# A nanobody against a bacterial GIY-YIG nuclease family protein

A leucine on one of the target's helices lay at the heart of the site, flanked by alanines and acidic residues, with a strand running alongside. The target was a bacterial GIY-YIG nuclease family protein, and the binder was a nanobody. All structures, and all verdicts on binding, were computed rather than measured.

Target sequence: MNDRKDLIRAYKETVQPAGIYVVRNTAEGKLLLGASRNLPAGLNSQRAQLRFGGHRNHSLQADWNRLGEDAFTIEVYEELKPAAGSREVRQEDLEALLALLVADLRPWDERGYHTPPRPQP

Starting nanobody, numbered sequentially: QVQLQESGGGLVQPGGSLRLSCAASGRISSSKSDSWFRQAPGKEREFVAVANSNGRRTFYADSVQGRFTVSRDDAKNTVYLQMNSLKPEDTAVYYCAILRREGGGSFQFYWGQGTQVTVSS

Modelled complex:
Amino acid sequence: MNDRKDLIRAYKETVQPAGIYVVRNTAEGKLLLGASRNLPAGLNSQRAQLRFGGHRNHSLQADWNRLGEDAFTIEVYEELKPAAGSREVRQEDLEALLALLVADLRPWDERGYHTPPRPQP
Amino acid sequence: QVQLQESGGGLVQPGGSLRLSCAASGRISSSKSDSWFRQAPGKEREFVAVANSNGRRTFYADSVQGRFTVSRDDAKNTVYLQMNSLKPEDTAVYYCAILRREGGGSFQFYWGQGTQVTVSS
Repeated sequence: MNDRKDLIRAYKETVQPAGIYVVRNTAEGKLLLGASRNLPAGLNSQRAQLRFGGHRNHSLQADWNRLGEDAFTIEVYEELKPAAGSREVRQEDLEALLALLVADLRPWDERGYHTPPRPQP
Repeated sequence: QVQLQESGGGLVQPGGSLRLSCAASGRISSSKSDSWFRQAPGKEREFVAVANSNGRRTFYADSVQGRFTVSRDDAKNTVYLQMNSLKPEDTAVYYCAILRREGGGSFQFYWGQGTQVTVSS
């Protein structure tokens, strides 16, 4: 008889993809980017927060409530591999990737739910 | 696989210029983004500049916009950061970072070791 504990243990030790996810308001062309060390769990967390009405981005939550779930997609945007010799993607690499994507996509105002960068005097 | 080495840092007076170089020890033909980050003592690392799509799209942090220019010389496998009108606030260690496509549709960051830039007041 195979021990189900061994199978569950092997699954838990499976490396999960890390990277950037995107929540898209497809009706209005707005997006929110986020980083996750576990993209499947990150997507599920975003979906659960929006369904419960507890998402930290209040503007996104308001649009979700107004337009309904079918107006949105929650997907992997870009997957990141660990650096050579590492078993995990570093948090600073996820933050760097997010910064580069935000610089490119500029996802605030009519384009998305991020706060614009504040100018320095 | 890919090793990056920055050079060109040093001590400069306010208003001066420096050109940083980031030499790669392998092909960077699969590069999605060629970027520069910086870190001042006691502060978090911050985005400075990025060239995407083989330099067709460039973006800069607001604090350096109009003063810094990122570029690439494909024949030399080298990324550059031209820094003009330098200010004491630009004092930091500058890091080159290249985001490269890897097999399977994922990406990996490669970082240089950094070069110190000091702008004396």

The nanobody's framework and loops surrounded that leucine, L100, while its CDR3 loop paired with the target's strand at E79 and K81. Each mutant was made from the working design, the best so far, and compared with it.

## 1. Positions 50 and 109

With V to I at position 50 and F to E at position 109, predicted affinity came out far behind. No reliable pose emerged. Binder V50, in CDR2, had touched target L100, and F109, in CDR3, had covered target L80, D93, A96, L97 and L100. A carboxylate would plausibly suit that largely nonpolar patch poorly.

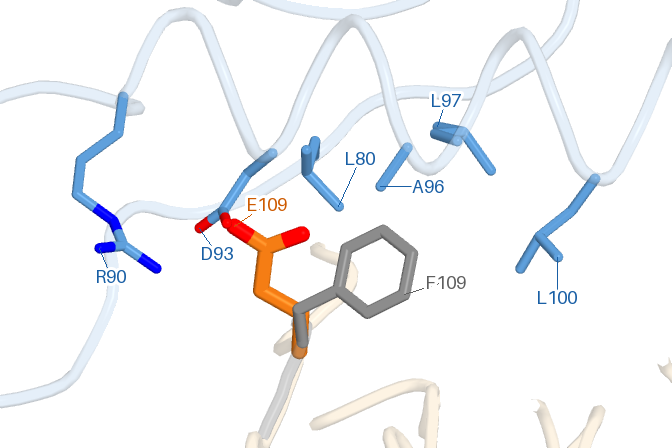
F to E at position 109, laid onto the earlier pose near target L80, D93 and L97, with the old side chain gray, the new orange and target residues blue. Only one of the repeated predictions is pictured each time, with dashes for its possible hydrogen bonds; the description keeps to bonds found in a majority of the models.

## 2. Positions 99 and 107

The computed effect of L to I at position 99 and F to H at position 107, both in CDR3, was unfavorable. Binder position 99 remained a marginal contact, and H107 kept the phenylalanine's packing on target E78 and its backbone hydrogen bonds. Binder S106 left target E79, but the contacts explained little else.

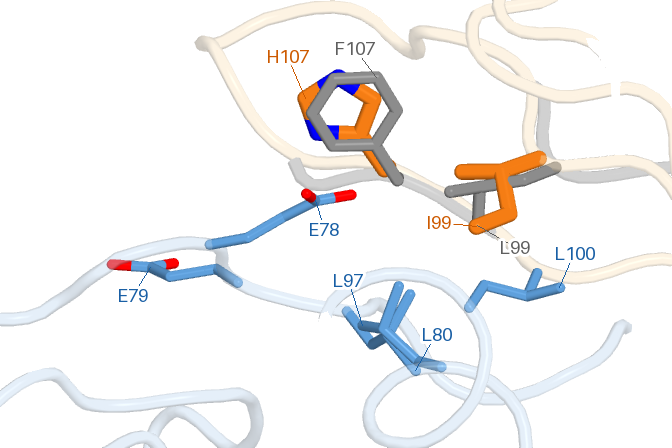
L to I at position 99 and F to H at position 107, near target E78, L97 and L100.

## 3. Positions 106 and 109

S to Q at position 106 and F to Y at position 109 were predicted to reduce affinity greatly. Binder position 106 traded target E79 for K81. Y109 hydrogen-bonded to the backbone of target A96 and L97 but left L80 and L100, and the pose shifted. The added hydroxyl may have fitted the patch badly.

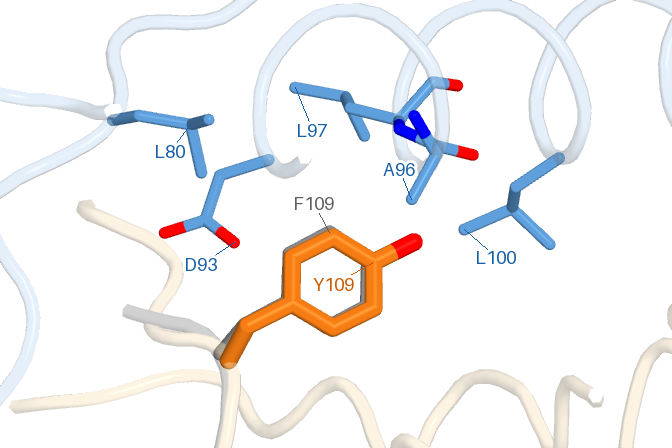
F to Y at position 109, near target L80, A96 and L97.

## 4. Positions 33 and 106

S to L at position 33 and S to D at position 106 made modelled binding much weaker. In CDR1, a grazing contact with target L100 became packing on L100 and D104, while binder N52 lost its hydrogen bond to D104. Binder D106 sat near target E79, a likely source of repulsion.

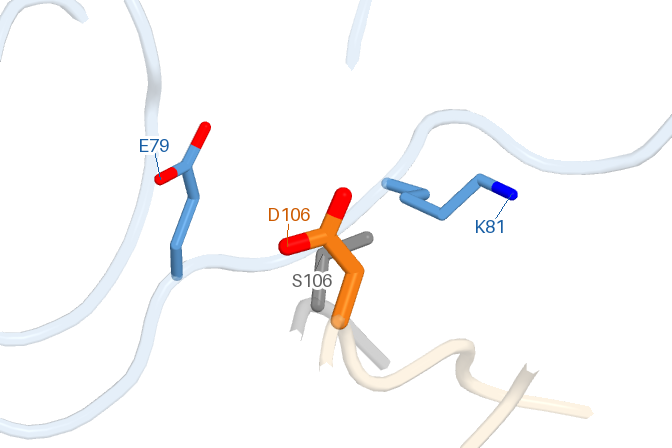
S to D at position 106, near target E79 and K81.

## 5. Positions 99 and 106

With L to Q at position 99 and S to R at position 106, predicted affinity fell behind. Binder Q99 exchanged faint contacts with target L80 and L97 for a hydrogen bond to E78. Despite its complementary charge, binder R106 only grazed target E79, on which the serine had packed.

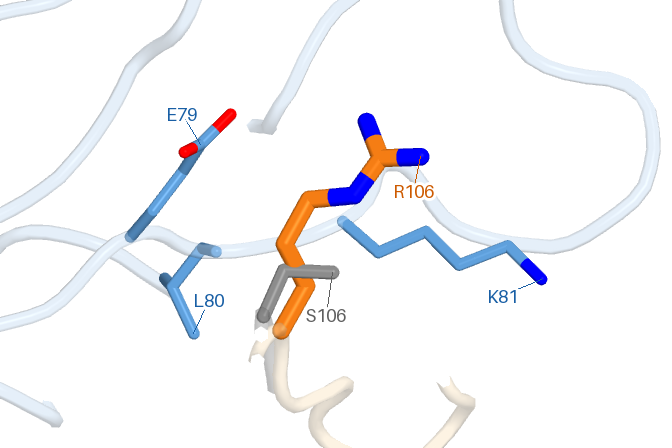
S to R at position 106, near target E79 and K81.

## 6. Positions 52 and 106

The computed effect of N to R at position 52 and S to R at position 106 was roughly neutral, and the working design stayed. Binder R52 replaced a hydrogen bond to target D104 with salt bridges to D104 and E78, and binder R106 packed on E79 and K81. Packing lost elsewhere on target L80 and L100 may have offset these gains.

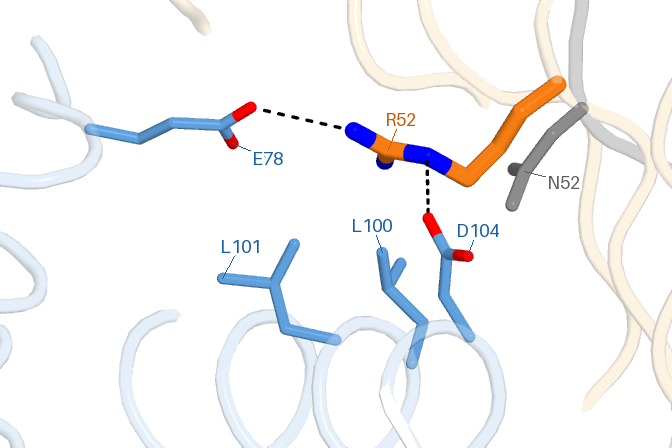
N to R at position 52, near target E78 and D104.

## 7. Positions 33 and 108

S to I at position 33 and Q to W at position 108 were predicted to reduce affinity sharply. No dependable pose was found. Binder Q108 had rested on target P82 and A83 and hydrogen-bonded to the P82 backbone, an arrangement a bulky indole might not reproduce.

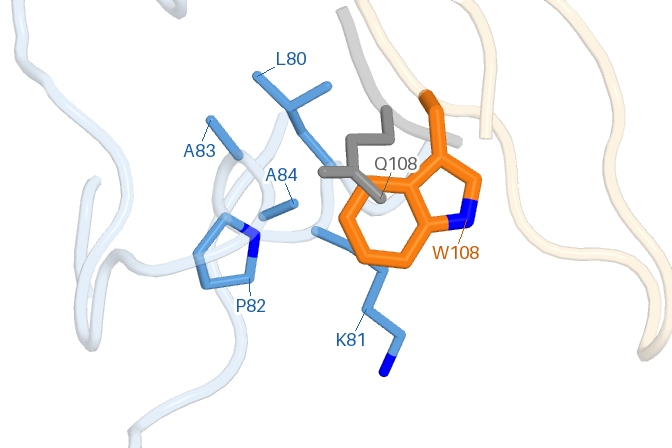
Q to W at position 108, near target P82 and A83.

## 8. Positions 106 and 109

S to L at position 106 and F to V at position 109 made modelled binding stronger, and this mutant became the working design. Binder L106 packed on target K81 as well as E79, presumably against their aliphatic stems. The smaller V109 kept target L80, D93 and A96 but released L97 and L100.

The pose shifted, bringing binder S33 onto target L100, F37 onto E95 and F47 onto A99, while binder K32 lost its salt bridge to E78. Neither replacement could be credited alone.

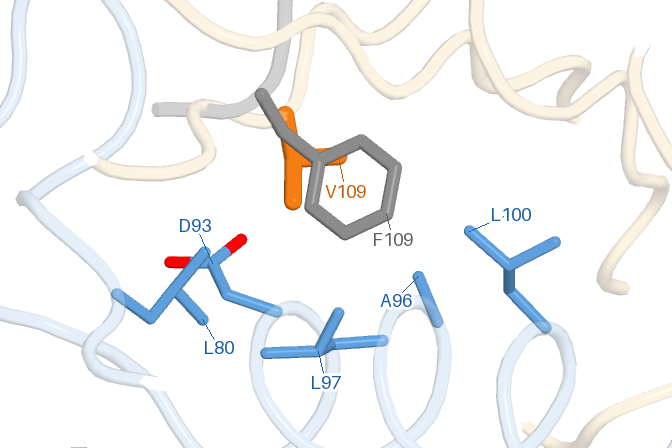
F to V at position 109, near target L80, D93 and A96.

## 9. Positions 32 and 108

With K to I at position 32 and Q to W at position 108, predicted affinity trailed by a wide margin. Binder position 32 lost its faint touch on target L100. The tryptophan kept only target A83, giving up K81 and the hydrogen bond to P82, which suggested that the glutamine mattered.

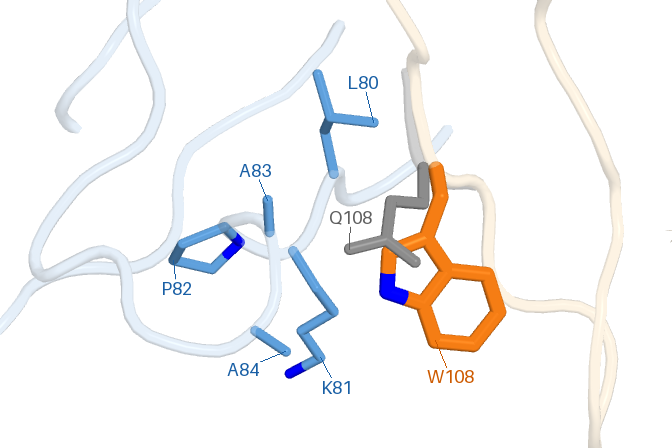
Q to W at position 108, near target K81, P82 and A83.

## 10. Positions 106 and 108

The computed effect of L to K at position 106 and Q to D at position 108 was strongly unfavorable. Binder K106 kept its packing and added a salt bridge to target E79, but the shorter D108 lost target A83 and the P82 hydrogen bond. The pose shifted, and binder V109 left target A96.

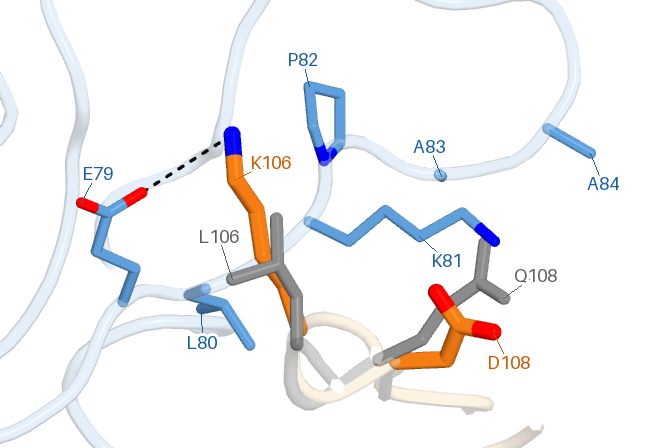
L to K at position 106 and Q to D at position 108, near target E79, K81 and P82.

## 11. Positions 33 and 103

S to L at position 33 and G to A at position 103 were predicted to lower affinity greatly. Binder position 103 lost its slight contact with target K81. As in mutant 4, binder L33 reached beyond target L100 to D104 and the N52 hydrogen bond disappeared, so the leucine may have crowded it out.

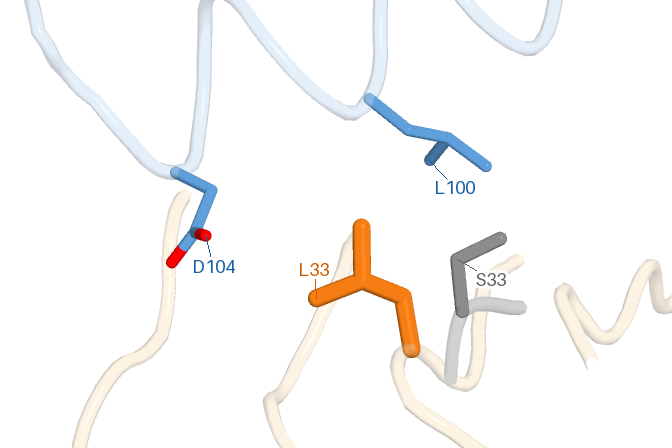
S to L at position 33, near target L100 and D104.

## 12. Positions 50 and 102

V to N at position 50 and E to F at position 102 made modelled binding far weaker. The valine had packed on target A99, whereas the polar asparagine only skimmed L100 and A103. Binder position 102 lost its faint contact with target K81, and binder N52 again let go of target D104.

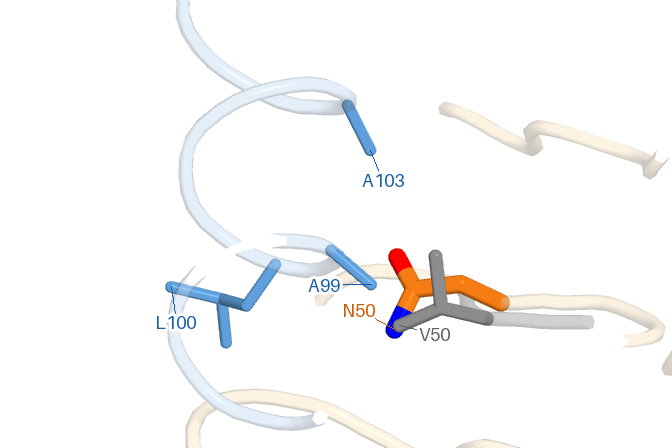
V to N at position 50, near target A99, L100 and A103.

## 13. Positions 52 and 101

With N to T at position 52 and R to Y at position 101, predicted affinity came out far behind. The complex had no trustworthy pose. Binder N52 had hydrogen-bonded to target D104, and R101 had formed a salt bridge with target E78, so two polar anchors were altered together.

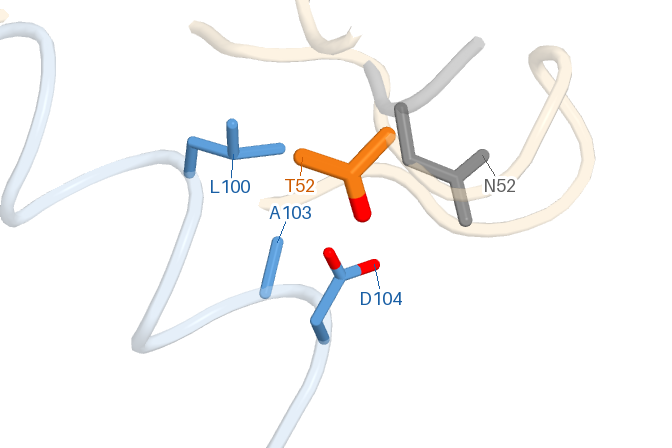
N to T at position 52, laid onto the earlier pose near target L100 and D104.

## 14. Positions 59 and 107

The computed effect of F to Y at both positions 59 and 107 was about nil, leaving the working design unchanged. Binder Y59, in CDR2, kept target V102, A103 and P117 but lost target W108. Binder Y107 retained the packing on target E78, L97 and L100, so both hydroxyls appeared tolerated.

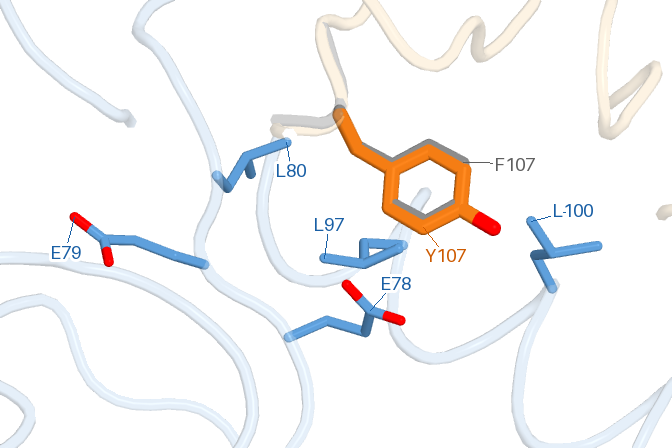
F to Y at position 107, near target E78, L97 and L100.

## 15. Positions 101 and 107

R to D at position 101 and F to Y at position 107 were predicted to reduce affinity severely. The charge reversal removed the salt bridge to target E78. Binder Y107 hydrogen-bonded to E78 but left L97 and L100. Since that tyrosine had been tolerated in mutant 14, losing the arginine was the likelier cause.

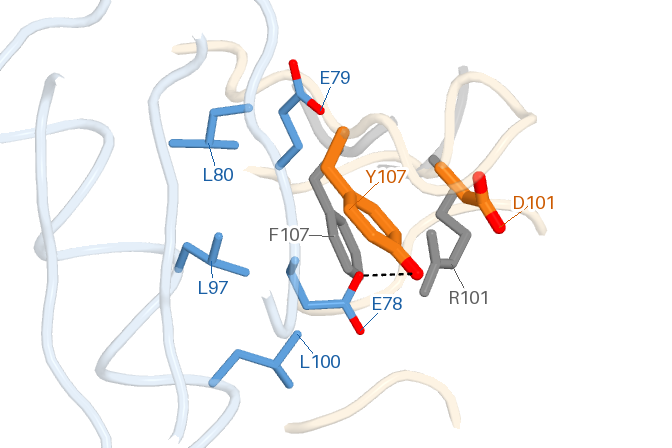
R to D at position 101 and F to Y at position 107, near target E78, L97 and L100.

## 16. Positions 105 and 107

G to R at position 105 and F to W at position 107 made modelled binding stronger, and the pair was carried into the working design. Where the glycine had made no lasting contact, binder R105 hydrogen-bonded to the backbone of target V76 and paired, backbone to backbone, with E79.

Binder W107 kept the phenylalanine's contacts and added hydrogen bonds to target E78 and the E79 backbone, while binder L106 gained target L80. Together the replacements appeared to extend the strand pairing without sacrificing nonpolar packing.

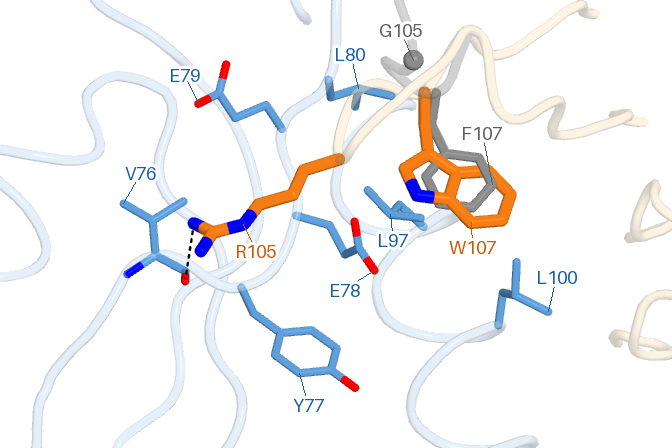
G to R at position 105 and F to W at position 107, near target V76, E78, E79 and L97.

## 17. Positions 106 and 109

With L to F at position 106 and V to R at position 109, predicted affinity fell far behind. No credible pose remained. The leucine had packed along target E79 to K81, and the valine on L80, D93 and A96. Like glutamate in mutant 1, arginine probably suited the valine's patch poorly.

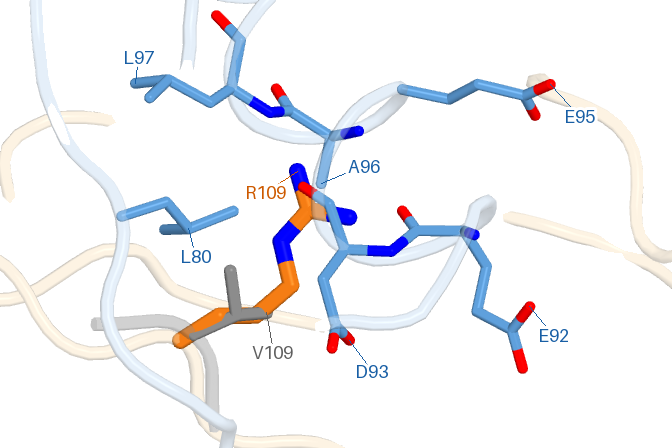
V to R at position 109, laid onto the earlier pose near target L80, D93 and A96.

## 18. Positions 35 and 106

The computed effect of S to Y at position 35 and L to I at position 106 was strongly unfavorable. The pose was again uncertain. Binder S35 had only brushed target A96 and may have had no room for a ring, although branching at position 106 could also have disturbed packing on the target strand.

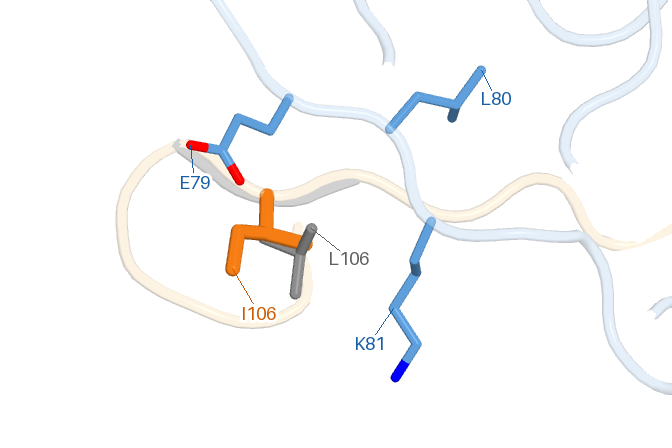
L to I at position 106, near target E79, L80 and K81.

## What the target asked of a binder

The best design was mutant 16, which carried R105, L106, W107 and V109. It had a confidently modelled interface and was predicted to bind far better than the starting nanobody.

Final sequence: QVQLQESGGGLVQPGGSLRLSCAASGRISSSKSDSWFRQAPGKEREFVAVANSNGRRTFYADSVQGRFTVSRDDAKNTVYLQMNSLKPEDTAVYYCAILRREGGRLWQVYWGQGTQVTVSS

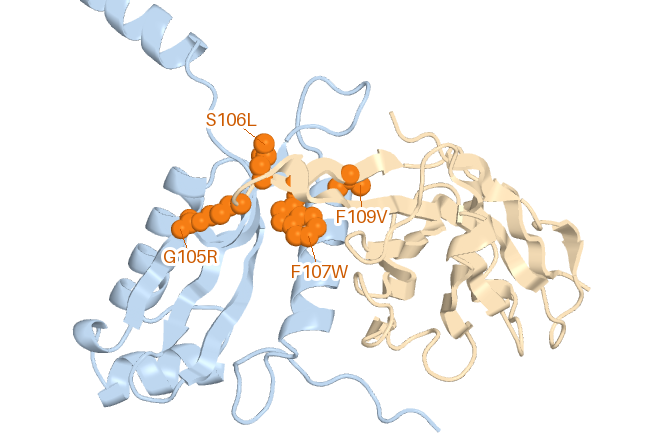
The whole final complex, with the target pale blue, the binder pale orange and side chains that differ from the start as orange spheres.

Replacements always came in pairs, so preferences at single positions remained inferences. The predictions favored a CDR3 paired with the target strand from V76 to K81, with arginine at binder position 105, leucine at 106 and a large aromatic at 107 bridging target E78, L97 and L100. They also favored a compact nonpolar residue at 109 and retention of binder S33, V50 and F59 against the target helix.

Around this packing, the predictions favored keeping three polar links: binder R101 to target E78, N52 to D104, and Q108 to the P82 backbone. They argued against charge or a hydroxyl at binder position 109, acids at 101, 106 or 108, and added bulk at 33, 35 or 108. New salt bridges did not improve predicted binding when existing packing or hydrogen bonds were lost with them.